# Fitting a minibinder to a patch of charged loops

How does a small helical protein grip a surface made mostly of loops? This site on 2-C-methyl-D-erythritol 2,4-cyclodiphosphate synthase from Thermotoga maritima scatters a few nonpolar side chains among charged ones that are already comfortable in water. All structures and binding outcomes here are computed predictions, not laboratory measurements.

Target: MESDPMFIGFGYDRHPLVEGRRLVLAGVEIDAPLGSLGHSDGDVLSHAIIDALLGAGCLGDIGTWFPETKEYKDANSLDLLKETVKILEERGFSVVNVDATVVASIVKLSPYREKIVENLKSALETSRVNVKFKSGNTLGFEGEERGISAYAVCLVEEKGCTKST

Starting 68-residue binder: MTPAERLVAYLQRQAAEVNALADPDDPIAHEINRNVRNAQYDLEDGDDEMVVIAGRYILRLVRRFRRR

Structure prediction before any mutation:
């Protein structure tokens, strides 16, 4: 084995949309009439990426590391994402790339893409970050503005590993 | 008791009635319990506005449970 091994992860999250909450994606506040209800700040994009990274590391899921306790009430999910990257790095992994999709009909998200990607590149410590936006096409909970969802796929590599067999 | 405290106490009673009737894995009951816990934290933080926001959502879930 002459190269560092690589691992994939997948993450998914969704939250109800309600009046009076803020809508946050990768730490970016979105100007919208509804926002995400949740234990944390409801940042589905950061959550999906956290789950993808933990999956790639075989480390369980977001609920294992950041349970819905008083400690994490109203937590800043972008900070939890940074903590997740630190956990991976302590175990010899680094993030290669992330590709994500947000499904929302409440507002047009494309004006926020540049700042979202900038925040994610900084948190993930890689320039290989892509985020896509889908409207839900009037179908289901996303298309009917009842909720927002995110999906993420990542690739990580195990660095500094002794390669023997 | 303050109005927010009365609301959380009411939500807790609604959740108890739901739990007495719900199957252990009922997803609506689970969501009700999760959100009542979060409303309790909002109350402890003095965030009465968020208690009301959460309360409206919780009562909507209770109505969905009871219509089944």
């Amino acid at each position: 084995m002459e190269s560092d091994p690589m691992f994939i992860g997948f993450g998914y999250d969704r939250h109800p949309l309600v009046e009076g909450r803020r809508l946050v994606l990768a730490g970016v506040e979105i100007d919208a009439p509804l926002g995400s209800l949740g234990h944390s700040d409801g940042d589905v994009l950061s959550h999906a990426i956290i789950d993808a990274l933990l999956g790639a590391g075989c480390l369980g899921d977001i609920g294992t590391w950041f349970p819905e306790t008083k400690e994490y009430k109203d937590a800043n999910s972008l900070d939890l994402l940074k903590e997740t990257v630190k956990i991976l790095e302590e175990r010899g992994f680094s993030v290669v790339n992330v590709d994500a999709t947000v499904v929302a009909s409440i507002v047009k998200l494309s004006p926020y893409r540049e700042k979202i990607v900038e925040n994610l590149k900084s948190a993930l410590e890689t320039s290989r970050v892509n985020v896509k936006f889908k409207s839900g096409n009037t179908l289901g909970f996303e298309g009917e503005e009842r909720g927002i969802s995110a999906y993420a796929v990542c690739l990580v590599e195990e660095k500094g590993c002794t390669k023997s067999t | 008791m303050t109005p927010a405290e009365r609301l959380v106490a009411y939500l807790q009673r609604q959740a108890a009635e739901v739990n007495a009737l719900a199957d252990p894995d009922d997803p609506i009951a689970h969501e009700i319990n999760r959100n009542v816990r979060n409303a309790q934290y909002d109350l402890e933080d003095g965030d009465d506005e968020m208690v009301v926001i959460a309360g409206r959502y919780i009562l909507r879930l209770v109505r969905r449970f009871r219509r089944r």

Each mutant edits the template, the best binder so far, and is compared with it. Edits carry forward only when a mutant becomes the template.

## Tyrosine 41 to glutamate

On the binder's second helix, Tyr41 rests against target His39, Thr69, Lys70 and Lys73. Is glutamate a help, a hindrance or neither?

Result: A predicted hindrance. No reliable binding position emerges, suggesting that a charge suited to the lysines cannot replace the broad ring.

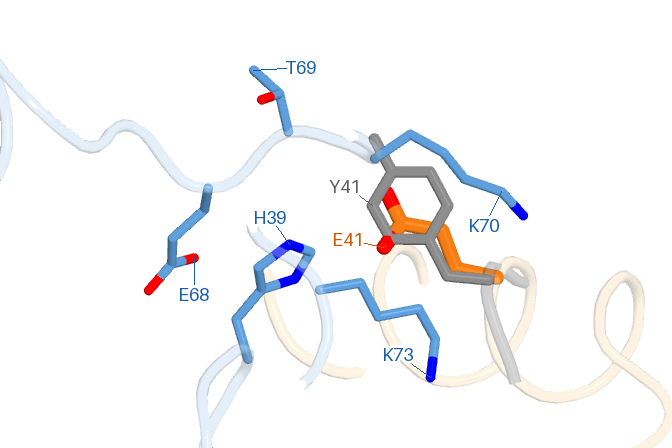
Tyrosine 41 to glutamate near target His39, Lys70 and Lys73, with the old side chain gray, the new orange and the target's residues blue. The close-ups each come from a single predicted structure, whose polar contacts are dashed; the text goes by what most predictions agree on, which may be fewer bonds.

## Tyrosine 57 to isoleucine

On the binder's third helix, Tyr57 covers target Pro16 and Leu37. Is isoleucine likely to strengthen binding?

Result: No, it is expected to weaken it. The binder's placement becomes uncertain; perhaps isoleucine is too short to span this nonpolar patch.

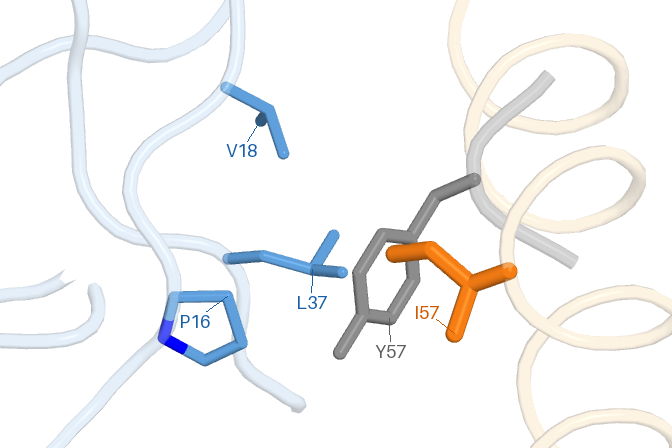
Tyrosine 57 to isoleucine near target Pro16, Val18 and Leu37.

## Asparagine 38 to phenylalanine

Binder Asn38, on helix two, hydrogen-bonds to target His39 and touches Lys73. If only improvements fit the budget, does phenylalanine qualify?

Result: It qualifies; predicted binding goes up, making this the template. Phe38 lies against target His39 and Glu68, while binder Asp45 gains a salt bridge to target Lys73. The new packing plausibly outweighs the lost hydrogen bond.

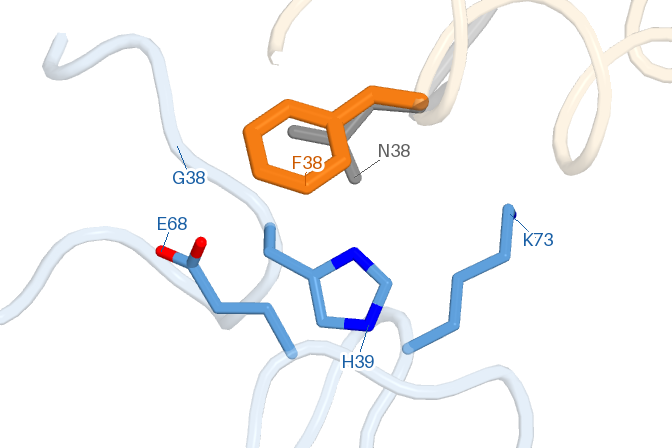
Asparagine 38 to phenylalanine near target His39, Glu68 and Lys73.

## Tyrosine 10 to arginine, glutamate 49 to lysine, alanine 54 to phenylalanine

Binder Tyr10 on helix one, and Glu49 and Ala54 on helix three, lack consistent target contacts. Do these edits enhance binding?

Result: Yes, modelled binding is enhanced, and all three enter the template. Phe54 meets target Leu37, Lys49 grazes target Gly20, and Arg10 finds no lasting partner. Covering the leucine may explain the gain, but no edit is tested alone.

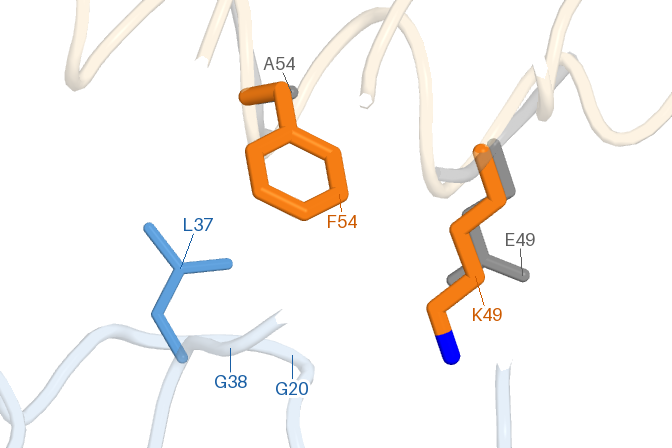
Alanine 54 to phenylalanine and glutamate 49 to lysine near target Gly20 and Leu37.

## Arginine 34 to serine, phenylalanine 38 to leucine, lysine 49 to glutamate

Binder Arg34, on helix two, pairs with target Glu68; Phe38 touches target His39 and Glu68; Lys49 skims target Gly20. How does binding fare?

Result: Predicted binding is severely impaired. No dependable arrangement appears, possibly because a salt bridge and a ring vanish together.

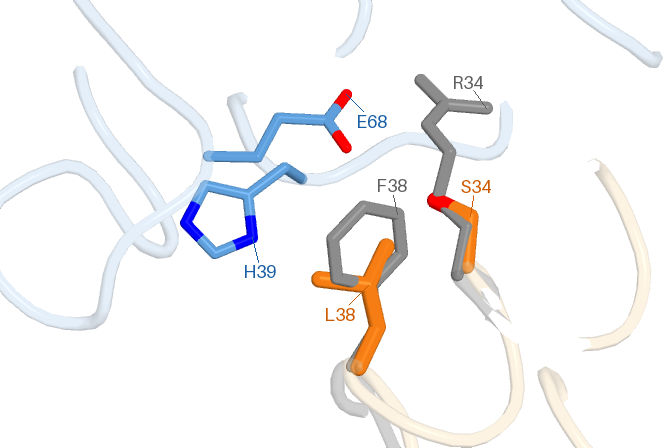
Phenylalanine 38 to leucine and arginine 34 to serine near target His39 and Glu68.

## Arginine 56 to lysine

Binder Arg56, on helix three, only brushes target Glu19. How does this mutant compare with the template?

Result: It is predicted to bind about as well. Lys56 has no persistent contact, suggesting a peripheral position. Arginine stays.

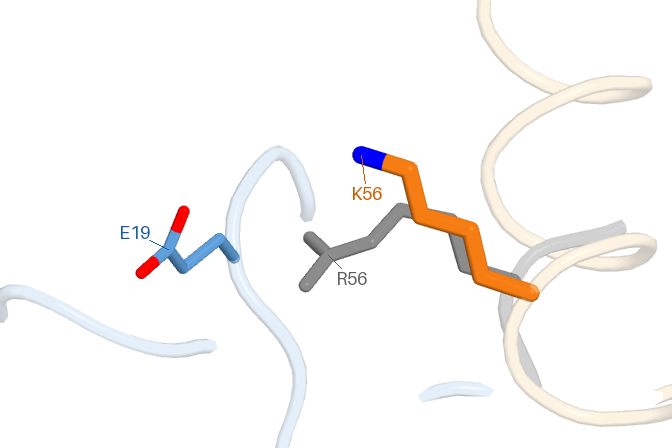
Arginine 56 to lysine near target Glu19.

## Aspartate 42 to glutamate, glutamate 44 to tyrosine, phenylalanine 54 to tryptophan

On helix two, binder Asp42 and Glu44 form salt bridges with target Lys73 and Lys70, respectively. Phe54 covers target Leu37. Help, hindrance or neither?

Result: A computed hindrance. Glu42 keeps its bridge and Trp54 additionally reaches target Gly38. Tyr44 touches target Lys70, but that lysine loses its bridges to binder positions 44 and 45, a plausible cost.

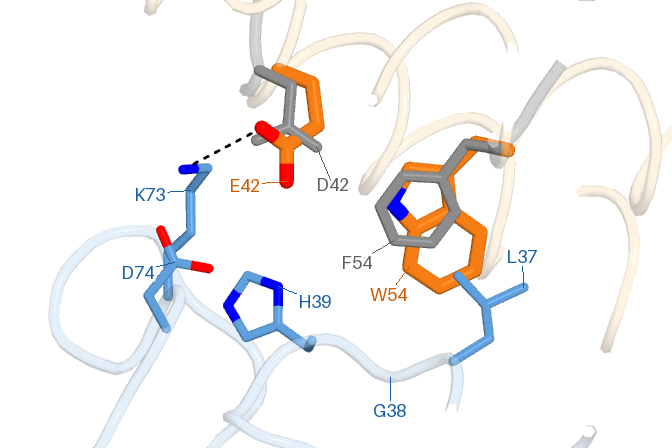
Aspartate 42 to glutamate and phenylalanine 54 to tryptophan near target Leu37, Gly38 and Lys73.

## Tyrosine 57 to leucine

Binder Tyr57 spans target Pro16 and Leu37. Is leucine likely to strengthen binding?

Result: No, predicted binding weakens greatly. Leu57 loses target Pro16 and scarcely reaches Leu37. As with isoleucine, being nonpolar seems insufficient without the ring's reach.

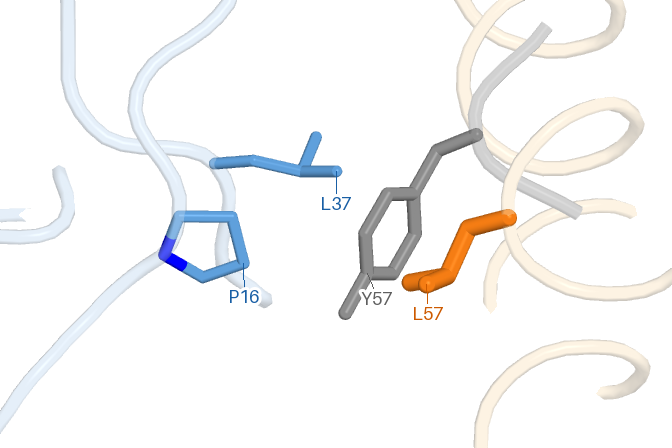
Tyrosine 57 to leucine near target Pro16 and Leu37.

## Phenylalanine 38 to histidine, tyrosine 41 to aspartate, methionine 50 to alanine

Binder Phe38 and Tyr41 share target His39 among their contacts, while Met50, on helix three, leans on target Arg21. Does this trio earn a place in the budget?

Result: It doesn't; predicted binding falls sharply. His38 hydrogen-bonds to target His39 and Glu68, but Asp41 retains only target Lys70, and Ala50 loses contact. The new bonds apparently cannot repay the lost packing.

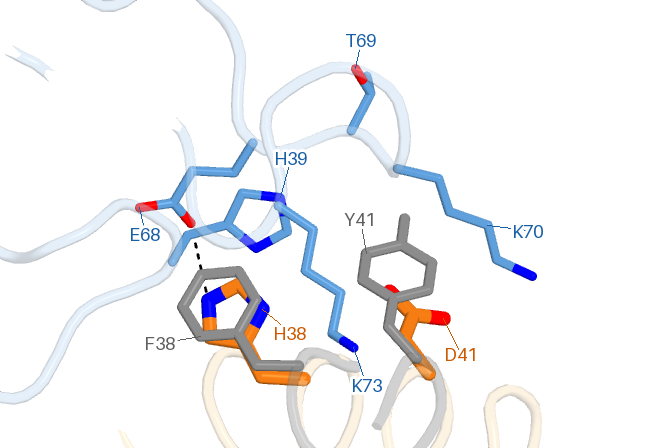
Tyrosine 41 to aspartate and phenylalanine 38 to histidine near target His39, Glu68 and Lys70.

## Phenylalanine 38 to tryptophan, lysine 49 to glutamate

Binder Phe38 sits against target His39 and Glu68, and Lys49 just reaches target Gly20. Is binding enhanced?

Result: No, modelled binding is diminished. Trp38 adds contact with target Gly38 and a hydrogen bond to His39, but binder Tyr41 loses target Thr69, and binder Glu49 has no regular partner. Either crowding or the charge reversal could be responsible.

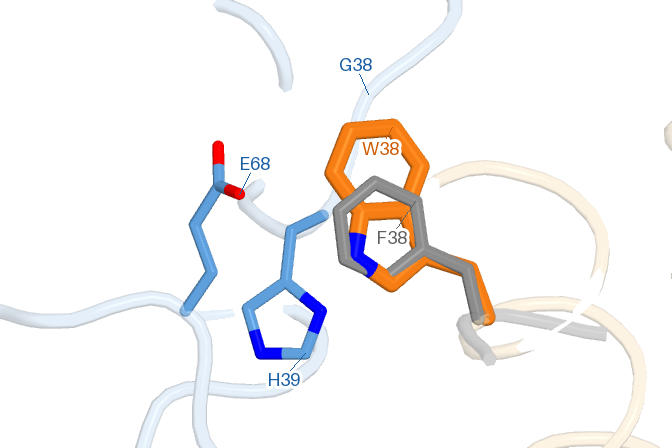
Phenylalanine 38 to tryptophan near target Gly38, His39 and Glu68.

## Aspartate 42 to tyrosine, isoleucine 53 to tyrosine

Binder Asp42 pairs with target Lys73, while Ile53, on helix three, nestles against target Gly20. What happens to binding?

Result: Computed binding is badly impaired, with no trustworthy placement. Lost charge pairing and extra bulk against the loop are both possible causes.

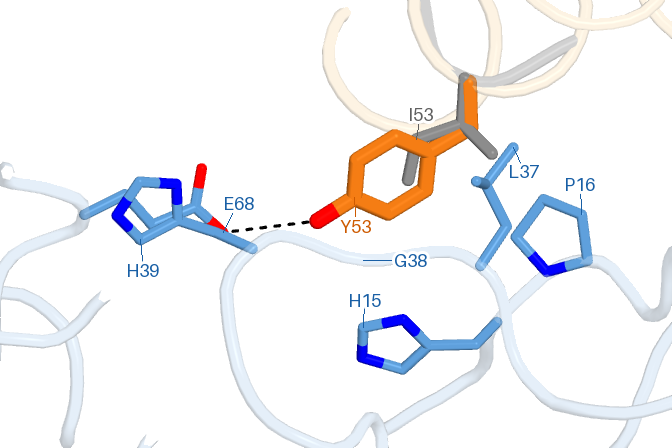
Isoleucine 53 to tyrosine near target Pro16, Leu37 and His39, with the old binder overlaid on the new pose.

## Aspartate 45 to tryptophan, tyrosine 57 to glutamine

Binder Asp45, on helix two, bridges target Lys70 and Lys73; Tyr57 covers target Pro16 and Leu37. Do these edits help or hinder?

Result: They hinder predicted binding. Trp45 touches target Lys73 without pairing charges, and Gln57 keeps only target Leu37. Both losses may matter.

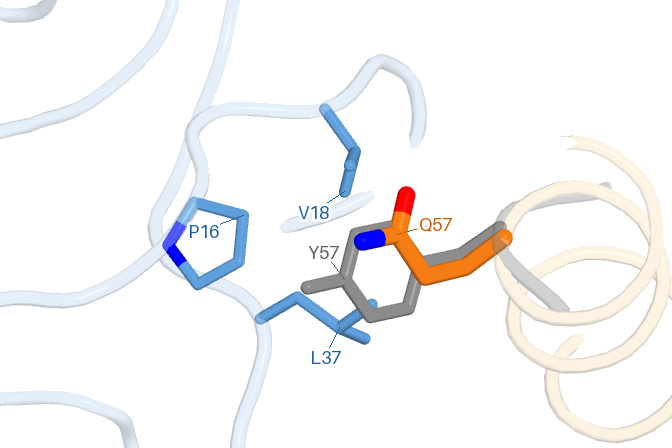
Tyrosine 57 to glutamine near target Pro16, Val18 and Leu37.

## Phenylalanine 38 to tyrosine, methionine 50 to glutamate, phenylalanine 54 to tyrosine

Binder Phe38 meets target His39 and Glu68, Met50 meets target Arg21, and Phe54 meets target Leu37. Are more polar replacements likely to strengthen binding?

Result: No, they are expected to weaken it. Tyr38 hydrogen-bonds to target Glu68, Tyr54 to the backbone of target Gly38, and Glu50 pairs with target Arg21. These contacts don't explain the decline, though stripping water from polar groups can be costly.

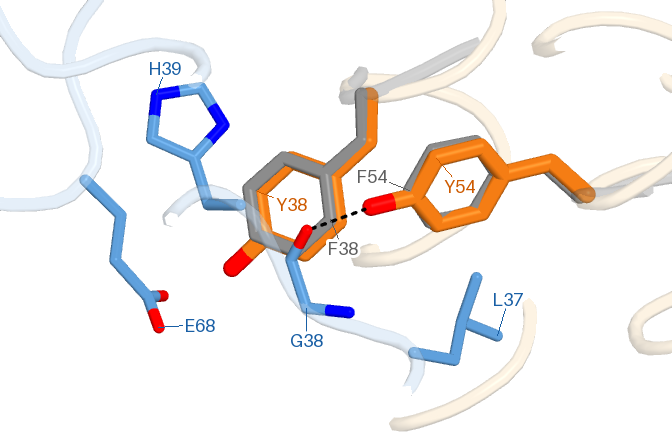
Phenylalanines 38 and 54 to tyrosine near target Leu37, Gly38, His39 and Glu68.

## Arginine 37 to lysine, aspartate 45 to tryptophan, isoleucine 53 to arginine

Binder Arg37, on helix two, grazes target Glu68; Asp45 bridges target Lys70 and Lys73; Ile53 touches target Gly20. Does this mutant qualify as an improvement?

Result: It doesn't; predicted binding plunges. Without a credible bound arrangement, contacts cannot tell us which edit is responsible.

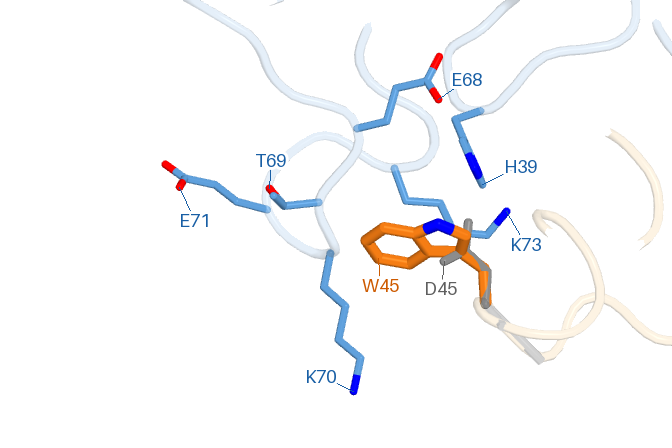
Aspartate 45 to tryptophan near target Lys70 and Lys73, with the old binder overlaid on the new pose.

## Alanine 22 to valine, methionine 50 to glutamine

Ala22, in a binder loop, has no consistent target contact; Met50 rests on target Arg21. Is binding enhanced?

Result: Yes, predicted binding is enhanced, and both edits join the template. Gln50 hydrogen-bonds to target Arg21, which binder Ile53 now touches too. Val22 remains unengaged, so glutamine seems the likelier contributor, though its effect is not isolated.

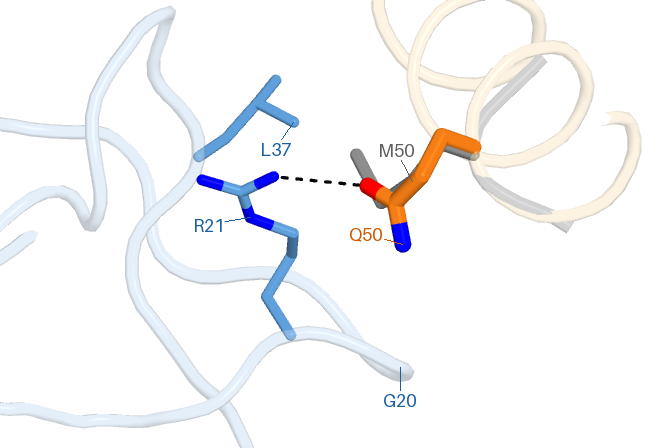
Methionine 50 to glutamine near target Gly20, Arg21 and Leu37.

## Isoleucine 53 to histidine

Binder Ile53 now lies against target Gly20 and Arg21. How does histidine affect binding?

Result: Modelled binding is greatly impaired. His53 keeps both contacts and hydrogen-bonds to the backbone of target Glu19 and Gly20, while binder Tyr41 loses target Thr69. Contacts alone hardly explain the drop; burying a polar ring may be unfavorable.

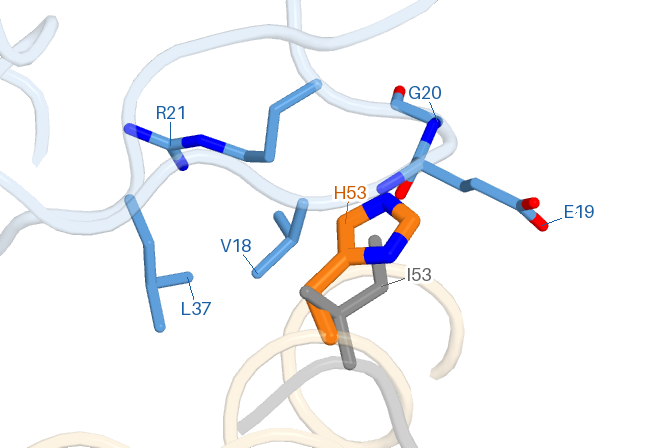
Isoleucine 53 to histidine near target Glu19, Gly20 and Arg21.

## Histidine 30 to asparagine

Binder His30, on helix two, has no lasting target contact. How does this mutant compare with the template?

Result: It is expected to bind much the same, probably because Asn30 also sits outside the interface. Histidine stays.

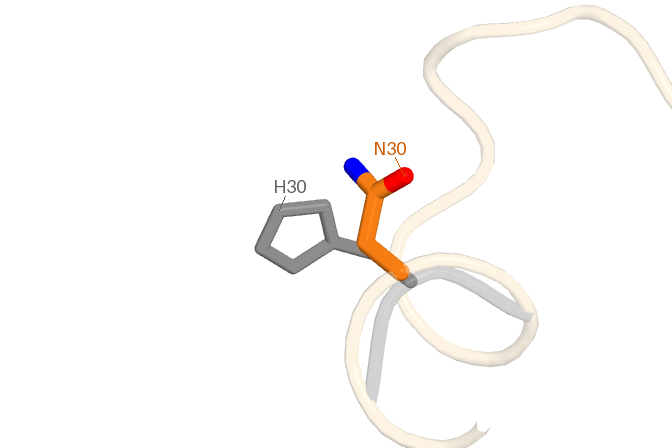
Histidine 30 to asparagine, with no target residue close enough to draw.

## What this target wants

The best design carries tyrosine 10 to arginine, alanine 22 to valine, asparagine 38 to phenylalanine, glutamate 49 to lysine, methionine 50 to glutamine and alanine 54 to phenylalanine. Its predicted binding is far better than the starting binder's, with moderate confidence in the interface.

Final binder: MTPAERLVARLQRQAAEVNALVDPDDPIAHEINRNVRFAQYDLEDGDDKQVVIFGRYILRLVRRFRRR

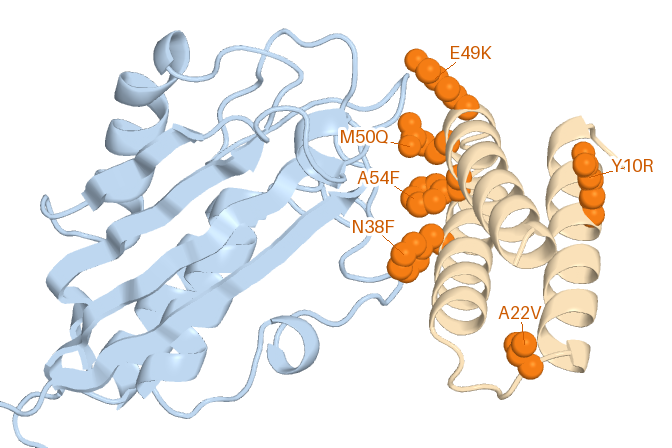
The final complex, with the target pale blue, the binder pale orange and changed side chains as orange spheres.

The predictions favor aromatic packing: binder Phe38 and Tyr41 around target His39, Phe54 on target Leu37, and Tyr57 across target Pro16 and Leu37. Alongside these rings, the favored design keeps complementary charges, with binder Arg34 facing target Glu68, Glu44 facing target Lys70, and Asp42 and Asp45 facing target Lys73. At target Gly20 and Arg21, it offers nonpolar Ile53 and neutral, hydrogen-bonding Gln50.

Single edits argue against removing the rings at binder positions 41 and 57 or placing histidine at 53. Combined edits warn, less decisively, against enlarging the phenylalanines or trading the interface acids for aromatics. Avoid collecting hydrogen bonds for their own sake: several mutants gain them and are still predicted to bind more weakly.